Researcher: What surface does the binder cover on this PqqD family peptide chaperone, an HPr-rel-A system protein from Thioalkalivibrio?

Target sequence: MSDNALQIVQGVHLRQCGEQWAAFHVGTGDTHLLDAVAGEILHCLRERGPLRRSDLSDCLEWDDAGGGPLAEWVAALLNHRLIREHVECLRGNAD

Starting nanobody: EVQLVESGGGVVQPGGSLRLSCVASRIITDFSAFAWYRQTPGNQRDWLATIRAGDRTSYADSVKGRFTVSRDNAKNTVYLQMNSLRPEDTALYYCRDMYYKYWGQGTLVTVSS

The predicted pose of the binder on its target:
């Protein structure tokens, strides 16, 4: 499992109504209906910027020692292109 | 406030089965997410299983094929069916509301001959 930081895709906007969240991508026009946990993940990334999975687990206050439920939500959000992996340059330049 | 009450724990022999229940004090919807964890003394809580939107489920490798999480939204209840129990499954079992971050008080499962 990659430990690259995750970040919200540029152009994604969030709206919450109770436990339901909607993510709207201005570039594609796509709208995604999300569960409360998926929405909270996106909210954390919007508020705090790129986070590694371990930092994201702490943000969500999950007691996950590296194999918990986060992976399934992350995989779904990556597949929907609502988040992406932030790959750091290891040769001395960081983006 | 949200409260979660676990029940169904007890003493069973190896190879036995138990079904745990978790009753929530709030309305559960198709968008709600809940997880089961367990804890032994001196250790952090270990994630076991999650149920989320669309009744999608996921499991830790240690329980996959033996445990099944499910829910009945009309009863505000989440279940953990535990089969083929082993002594190492002995622990305090918790359910957690993944959005409101509430834990129940736990229900004790003891697997011993």
């Amino acid at each position: 499992m990659s430990d690259n930081a995750l970040q919200i895709v540029q152009g994604v906007h969030l709206r919450q109504c109770g436990e339901q969240w909607a993510a709207f991508h201005v570039g594609t026009g796509d709208t995604h209906l999300l569960d409360a946990v998926a929405g909270e993940i996106l909210h954390c990334l919007r508020e705090r910027g790129p986070l590694r999975r371990s930092d994201l687990s702490d943000c969500l206050e999950w007691d996950d020692a590296g194999g918990g439920p986060l992976a399934e939500w992350v995989a779904a959000l990556l597949n929907h292109r609502l988040i992406r992996e932030h790959v750091e340059c290891l040769r001395g330049n960081a983006d | 406030e949200v409260q979660l009450v676990e029940s169904g724990g007890g003493v069973v022999q190896p190879g036995g089965s138990l079904r745990l229940s978790c009753v929530a004090s709030r309305i559960i919807t198709d968008f709600s997410a809940f997880a089961w964890y367990r804890q032994t003394p001196g250790n952090q809580r270990d994630w076991l299983a999650t149920i989320r939107a669309g009744d999608r489920t996921s499991y830790a490798d240690s329980v996959k094929g033996r445990f099944t999480v499910s829910r009945d939204n009309a009863k505000n209840t989440v279940y953990l069916q535990m089969n083929s129990l082993r002594p190492e499954d002995t622990a305090l079992y918790y359910c957690r509301d993944m959005y409101y971050k509430y834990w129940g008080q736990g229900t004790l499962v003891t697997v011993s001959s």

Modeller: It covers an acid-rich patch of helices, strands and loops around the target's Trp62 and Trp73. Numbering runs sequentially along each chain, without an antibody scheme. All structures and outcomes here are computed, and none has been measured.

Researcher: If we make F31W and R52P in the binder, do we lose affinity?

Modeller: No, we gain predicted affinity. In CDR1, Phe31 touches the target's Gln20 and Asp35; the larger Trp31 also reaches Glu19, Leu33 and Leu34. In CDR2, Pro52 keeps the arginine's packing against target Trp73. The binder's Ala53 gains a backbone hydrogen bond to Asp35, while its Arg45 loses a salt bridge to Asp63. Broader ring contact may help, though the replacements share the credit. Both enter the working design.

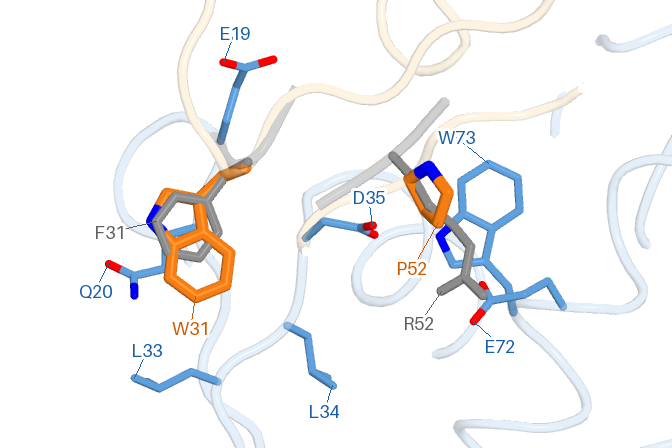
F31W and R52P near Leu33, Leu34 and Trp73, with old side chains gray, new ones orange and target residues blue. In every panel, a dashed line is a polar contact in that particular model; some don't hold up in repeat predictions, and the text doesn't count them.

Researcher: What's the binding outcome of T29I?

Modeller: A large predicted reduction. CDR1's Thr29 hydrogen-bonds to target Glu19, whereas isoleucine has no hydroxyl and finds no stable contact. The binder's Arg26 also loses its salt bridge to Glu19, suggesting that the threonine helps position the loop.

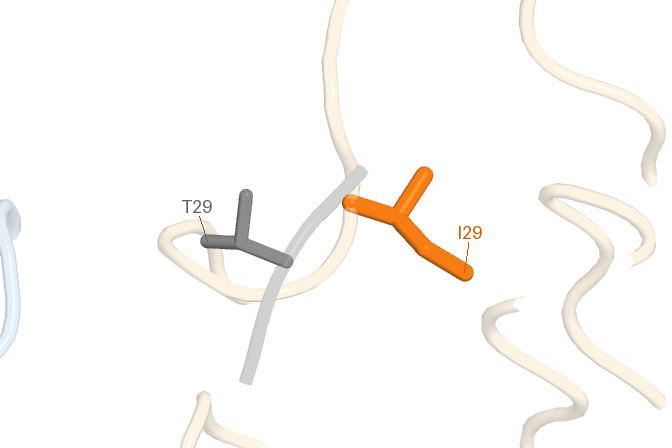
T29I, with the old binder laid onto the new pose.

Researcher: Explain whether A33T with R96K gains or loses affinity against the working design.

Modeller: It loses much of its predicted affinity, with no reliable binding arrangement. CDR1's Ala33 sits against target Trp73. CDR3's Arg96 bonds to the backbone of target Glu61 and Trp62 and pairs with Asp64. Threonine may crowd the ring, or lysine may fail to reproduce arginine's spread of bonds.

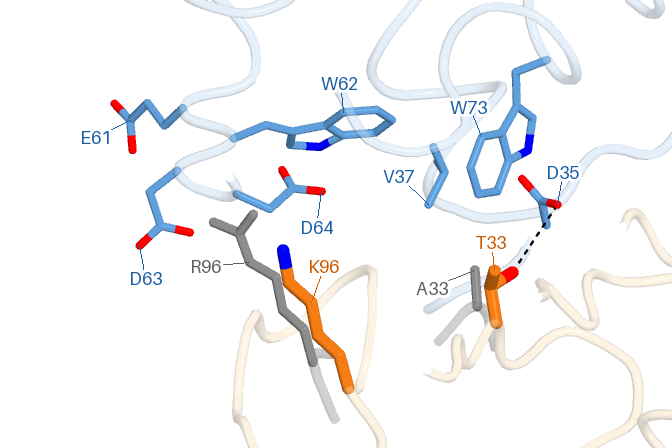
A33T and R96K near target Trp62, Asp64 and Trp73.

Researcher: Any binding penalty from W31Y with K101L?

Modeller: Yes, a heavy predicted penalty, and the placement becomes uncertain. Tyrosine offers less ring surface than Trp31. In CDR3, leucine cannot reproduce Lys101's salt bridge to target Glu40 or its hydrogen bond to the Leu60 backbone. Either could be responsible.

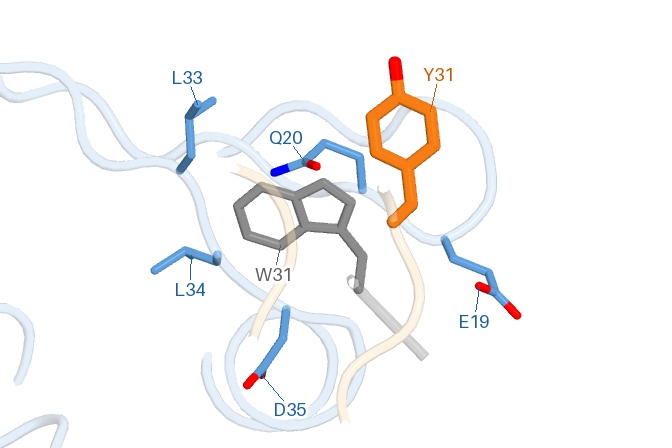
W31Y near target Gln20, Leu33, Leu34 and Asp35.

Researcher: If we make A33T and R56P, does affinity drop?

Modeller: Yes, predicted affinity falls steeply, leaving no dependable pose. CDR2's Arg56 only grazes target Glu72, though proline could distort the loop. Both candidates containing A33T fare badly, which suggests little room beside Trp73, but neither isolates it.

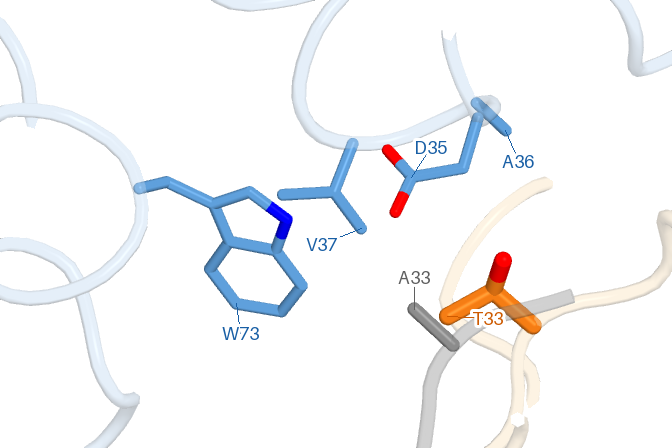
A33T near target Val37 and Trp73.

Researcher: What does T50P do to binding?

Modeller: It brings a large predicted improvement. CDR2's Thr50 touches target Trp73; Pro50 contacts both Trp73 and Pro69, and the binder's Ala33 now reaches Val37. A compact nonpolar ring probably suits these hydrophobic neighbours better than a hydroxyl does. The working design takes on T50P.

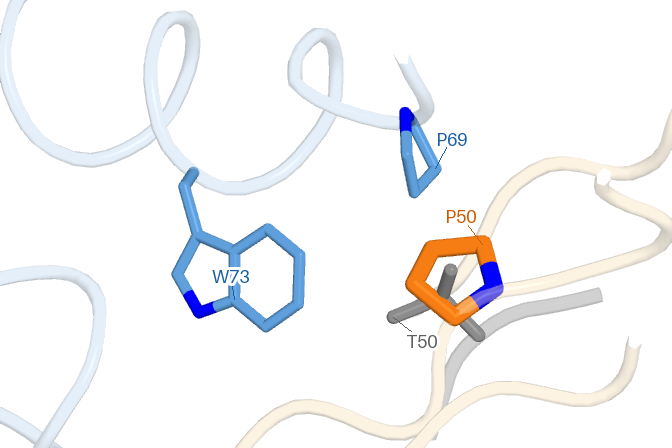
T50P beside target Pro69 and Trp73.

Researcher: Does the candidate with S58N and M98E gain or lose affinity?

Modeller: It loses heavily in the prediction, with no trustworthy placement. CDR2's Ser58 merely brushes target Ala71 and Glu72, whereas CDR3's Met98 nestles against Trp62, Pro69 and Trp73. Burying a glutamate's charge there is the likelier problem, although asparagine may contribute.

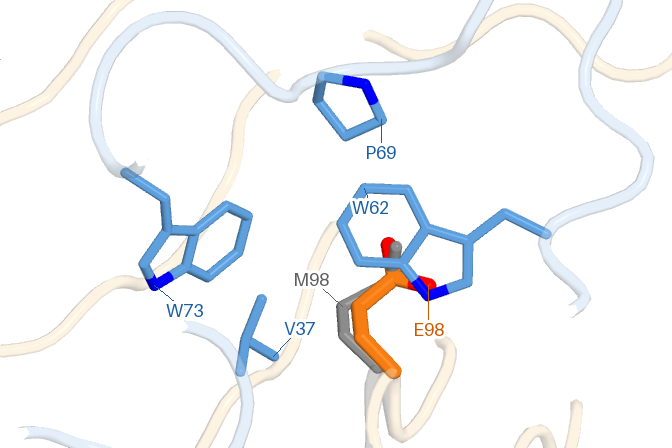
M98E near target Trp62, Pro69 and Trp73, with the variant laid onto the earlier pose.

Researcher: Is there a penalty from A53H with T57E?

Modeller: Yes, a large one is predicted. CDR2's Ala53 rests on target Asp35 and bonds to it through the backbone, while Thr57 skims Glu72. Neither replacement holds a contact, and the binder's Pro50 loses Pro69. Histidine may be too bulky, or glutamate may be repelled by the acidic surface.

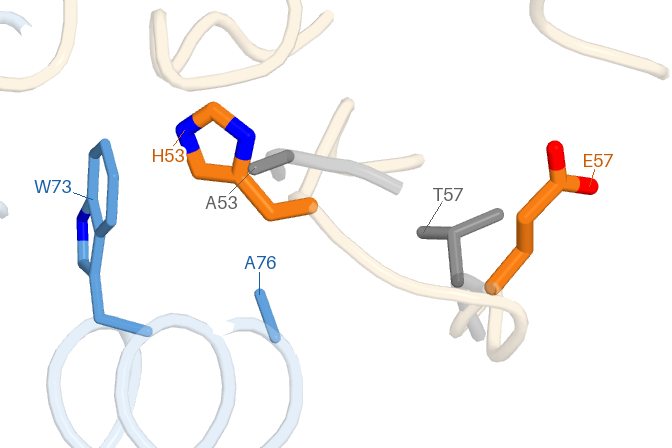
A53H and T57E with target Trp73 and Ala76, the old binder laid onto the new pose.

Researcher: If we make Y100S, do we lose affinity?

Modeller: Yes, predicted affinity falls sharply. CDR3's Tyr100 hardly touches target Glu19, and serine makes no lasting contact, so direct interactions explain little. The binder's Arg96 loses both Trp62 and Asp64, hinting that the ring supports the loop's shape.

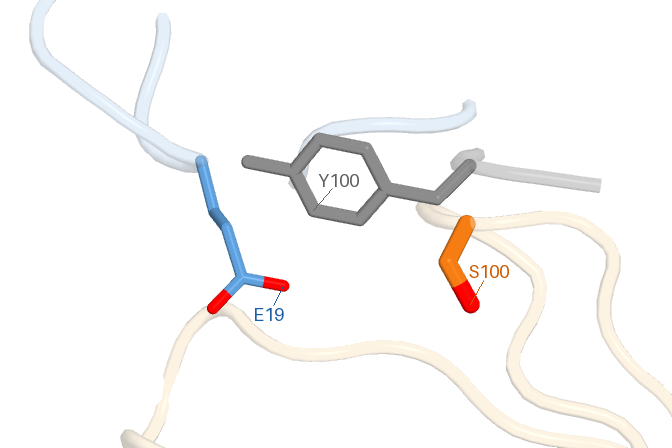
Y100S near target Glu19.

Researcher: What's the binding outcome of M98L?

Modeller: A large computed reduction. Leucine still touches target Trp62 and Trp73 and adds Val37, but loses Pro69 and the backbone hydrogen bond to Trp62. The binder's Asp97 also ends up near the like-charged Glu19. Hydrophobicity alone seems insufficient; methionine's flexible, unbranched shape probably fits better.

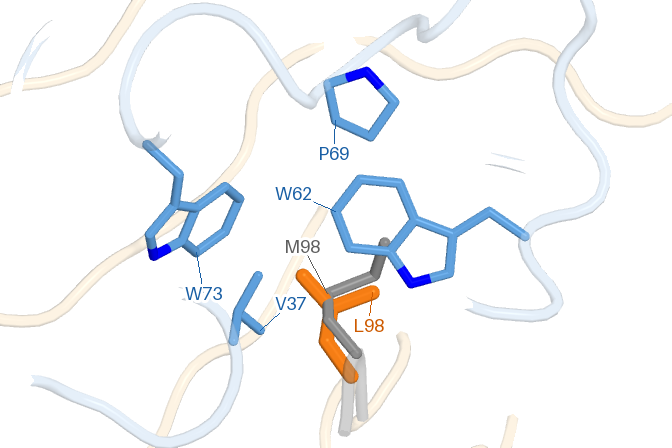
M98L among target Val37, Trp62, Pro69 and Trp73.

Researcher: Explain whether S32R gains or loses affinity.

Modeller: It loses a great deal of predicted affinity. CDR1's Ser32 hydrogen-bonds to target Glu19, whereas arginine only leans against it despite their opposite charges. New hydrogen bonds form elsewhere, but the binder's Arg26 loses its salt bridge and Tyr99 its bond to target Gln16. The long side chain probably disturbs this polar cluster.

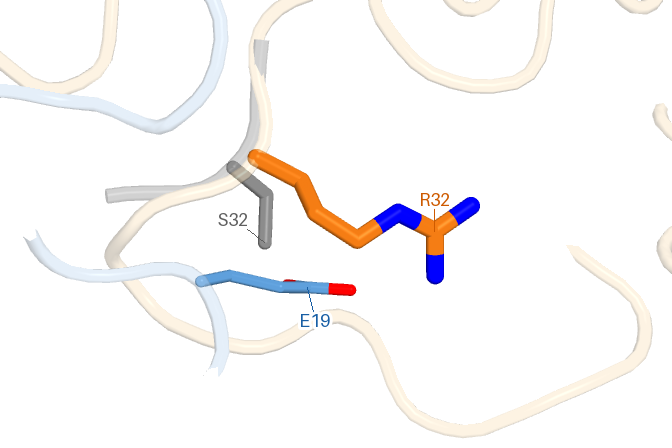
S32R beside target Glu19.

Researcher: Any binding penalty from T57S with Y99F?

Modeller: Yes, a severe predicted one, with no credible pose. Thr57 is peripheral, but CDR3's Tyr99 hydrogen-bonds to target Gln16 and lies against Ala36 and Glu40. Phenylalanine lacks the hydroxyl, a plausible cause that cannot be separated from T57S.

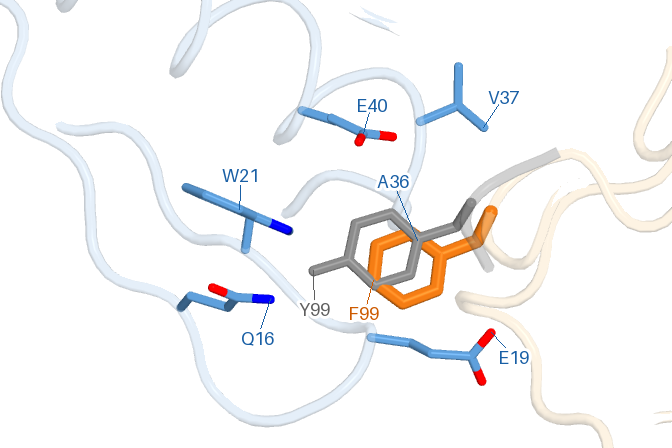
Y99F near target Gln16, Ala36 and Glu40.

Researcher: If we make T57I and Y99V, does binding weaken?

Modeller: Yes, predicted affinity falls, though less steeply. Ile57 still just grazes target Glu72. Val99 keeps Ala36 but loses Gln16 and Glu40, and the binder's Met98 loses Trp73. This again suggests a role for the tyrosine hydroxyl, but the contacts don't explain why this pair suffers less.

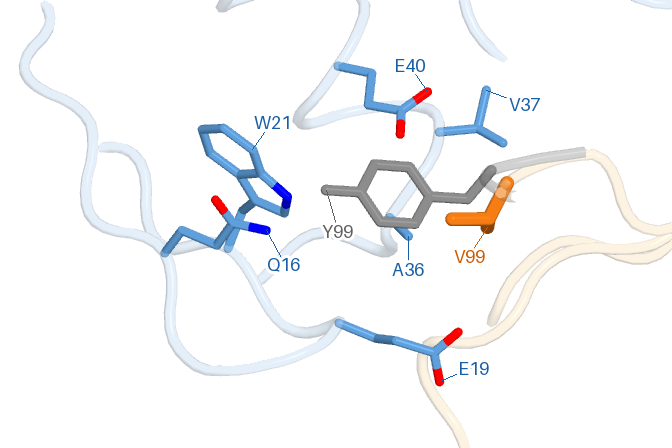
Y99V near target Gln16, Ala36 and Glu40.

Researcher: How does W31T affect binding?

Modeller: It causes a large predicted reduction. Threonine keeps the backbone hydrogen bond to target Ala36, but of the tryptophan's packing partners only Gln20 remains. The binder's Ser32 also loses its bond to Glu19. This single replacement supports the value of a broad ring here.

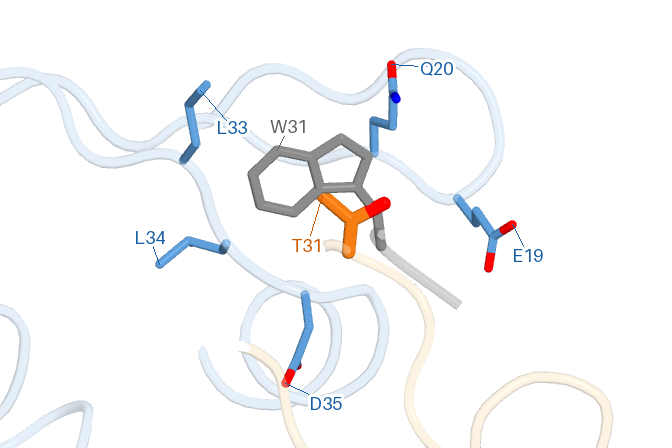
W31T near target Glu19, Gln20, Leu33 and Leu34.

Researcher: Does R26P gain or lose affinity against the working design?

Modeller: It loses predicted affinity. CDR1's Arg26 forms a salt bridge with target Glu19, while proline makes no persistent contact. The binder's Asp97 also comes close to Glu19, so repulsion may compound the loss.

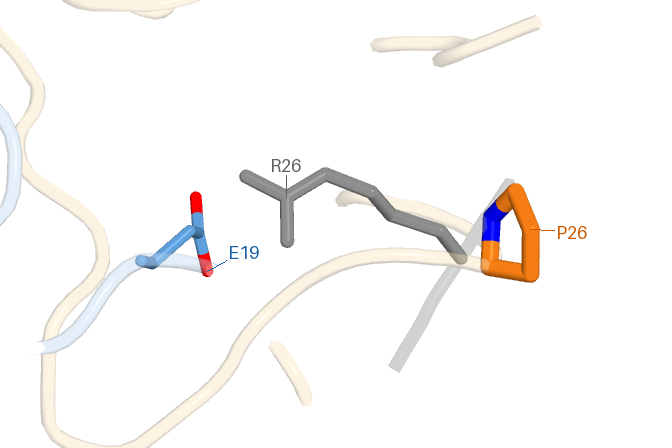
R26P near target Glu19.

Researcher: Any penalty from P52V with Y100N?

Modeller: Yes, a large predicted penalty. Val52 keeps target Trp73 and adds Asp35 and Val37, while Asn100 loses the faint Glu19 contact. The binder shifts, gaining framework contacts as Trp31 loses Glu19, Leu34 and Asp35. Losing proline's rigidity or tyrosine's loop support could explain it.

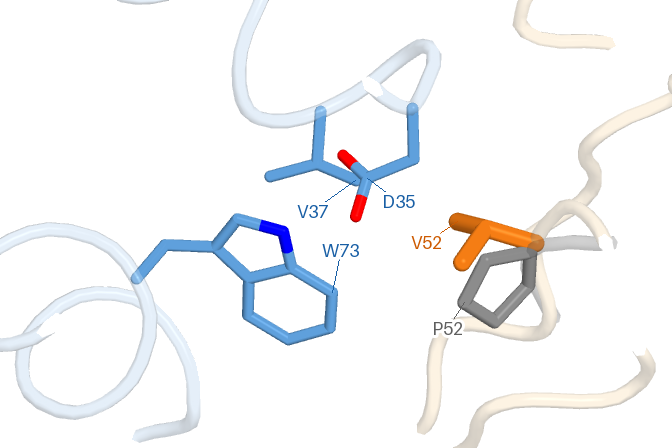
P52V near target Asp35, Val37 and Trp73, with the old binder laid onto the new pose.

Researcher: Which design comes out best overall?

Modeller: The one carrying F31W, T50P and R52P, with a confidently modelled interface and much stronger predicted binding than the start.

Final nanobody: EVQLVESGGGVVQPGGSLRLSCVASRIITDWSAFAWYRQTPGNQRDWLAPIPAGDRTSYADSVKGRFTVSRDNAKNTVYLQMNSLRPEDTALYYCRDMYYKYWGQGTLVTVSS

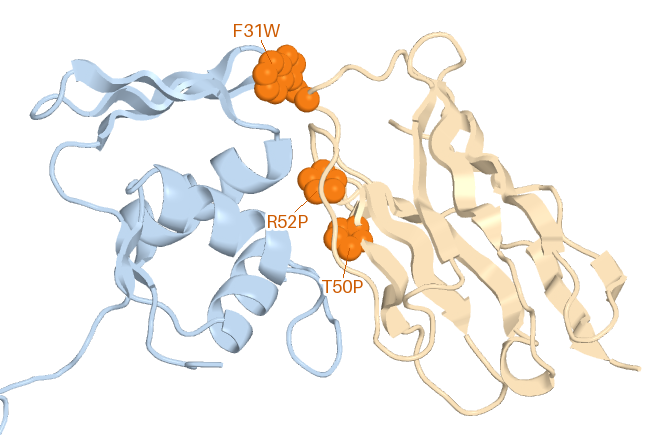
The final complex, with the target pale blue, the binder pale orange and changed side chains as orange spheres.

Researcher: What does this target want from a binder?

Modeller: The predictions favor a broad aromatic at binder position 31, against target Leu33 and Leu34. Around target Trp73 they favor compact nonpolar residues, Ala33, Pro50 and Pro52, with flexible Met98 reaching across to Trp62 and Pro69.

At the polar edges, they favor the binder's Arg26, Thr29 and Ser32 for target Glu19, Arg96 for Asp64, Lys101 for Glu40, Tyr99 for Gln16 and small Ala53 for Asp35, although the evidence for several comes only from paired replacements.

They argue against shrinking Trp31, putting branching or charge at 98, adding bulk at 32 or 33, and removing Glu19's partners. They also favor keeping Tyr100, which may support CDR3 despite scarcely meeting the target.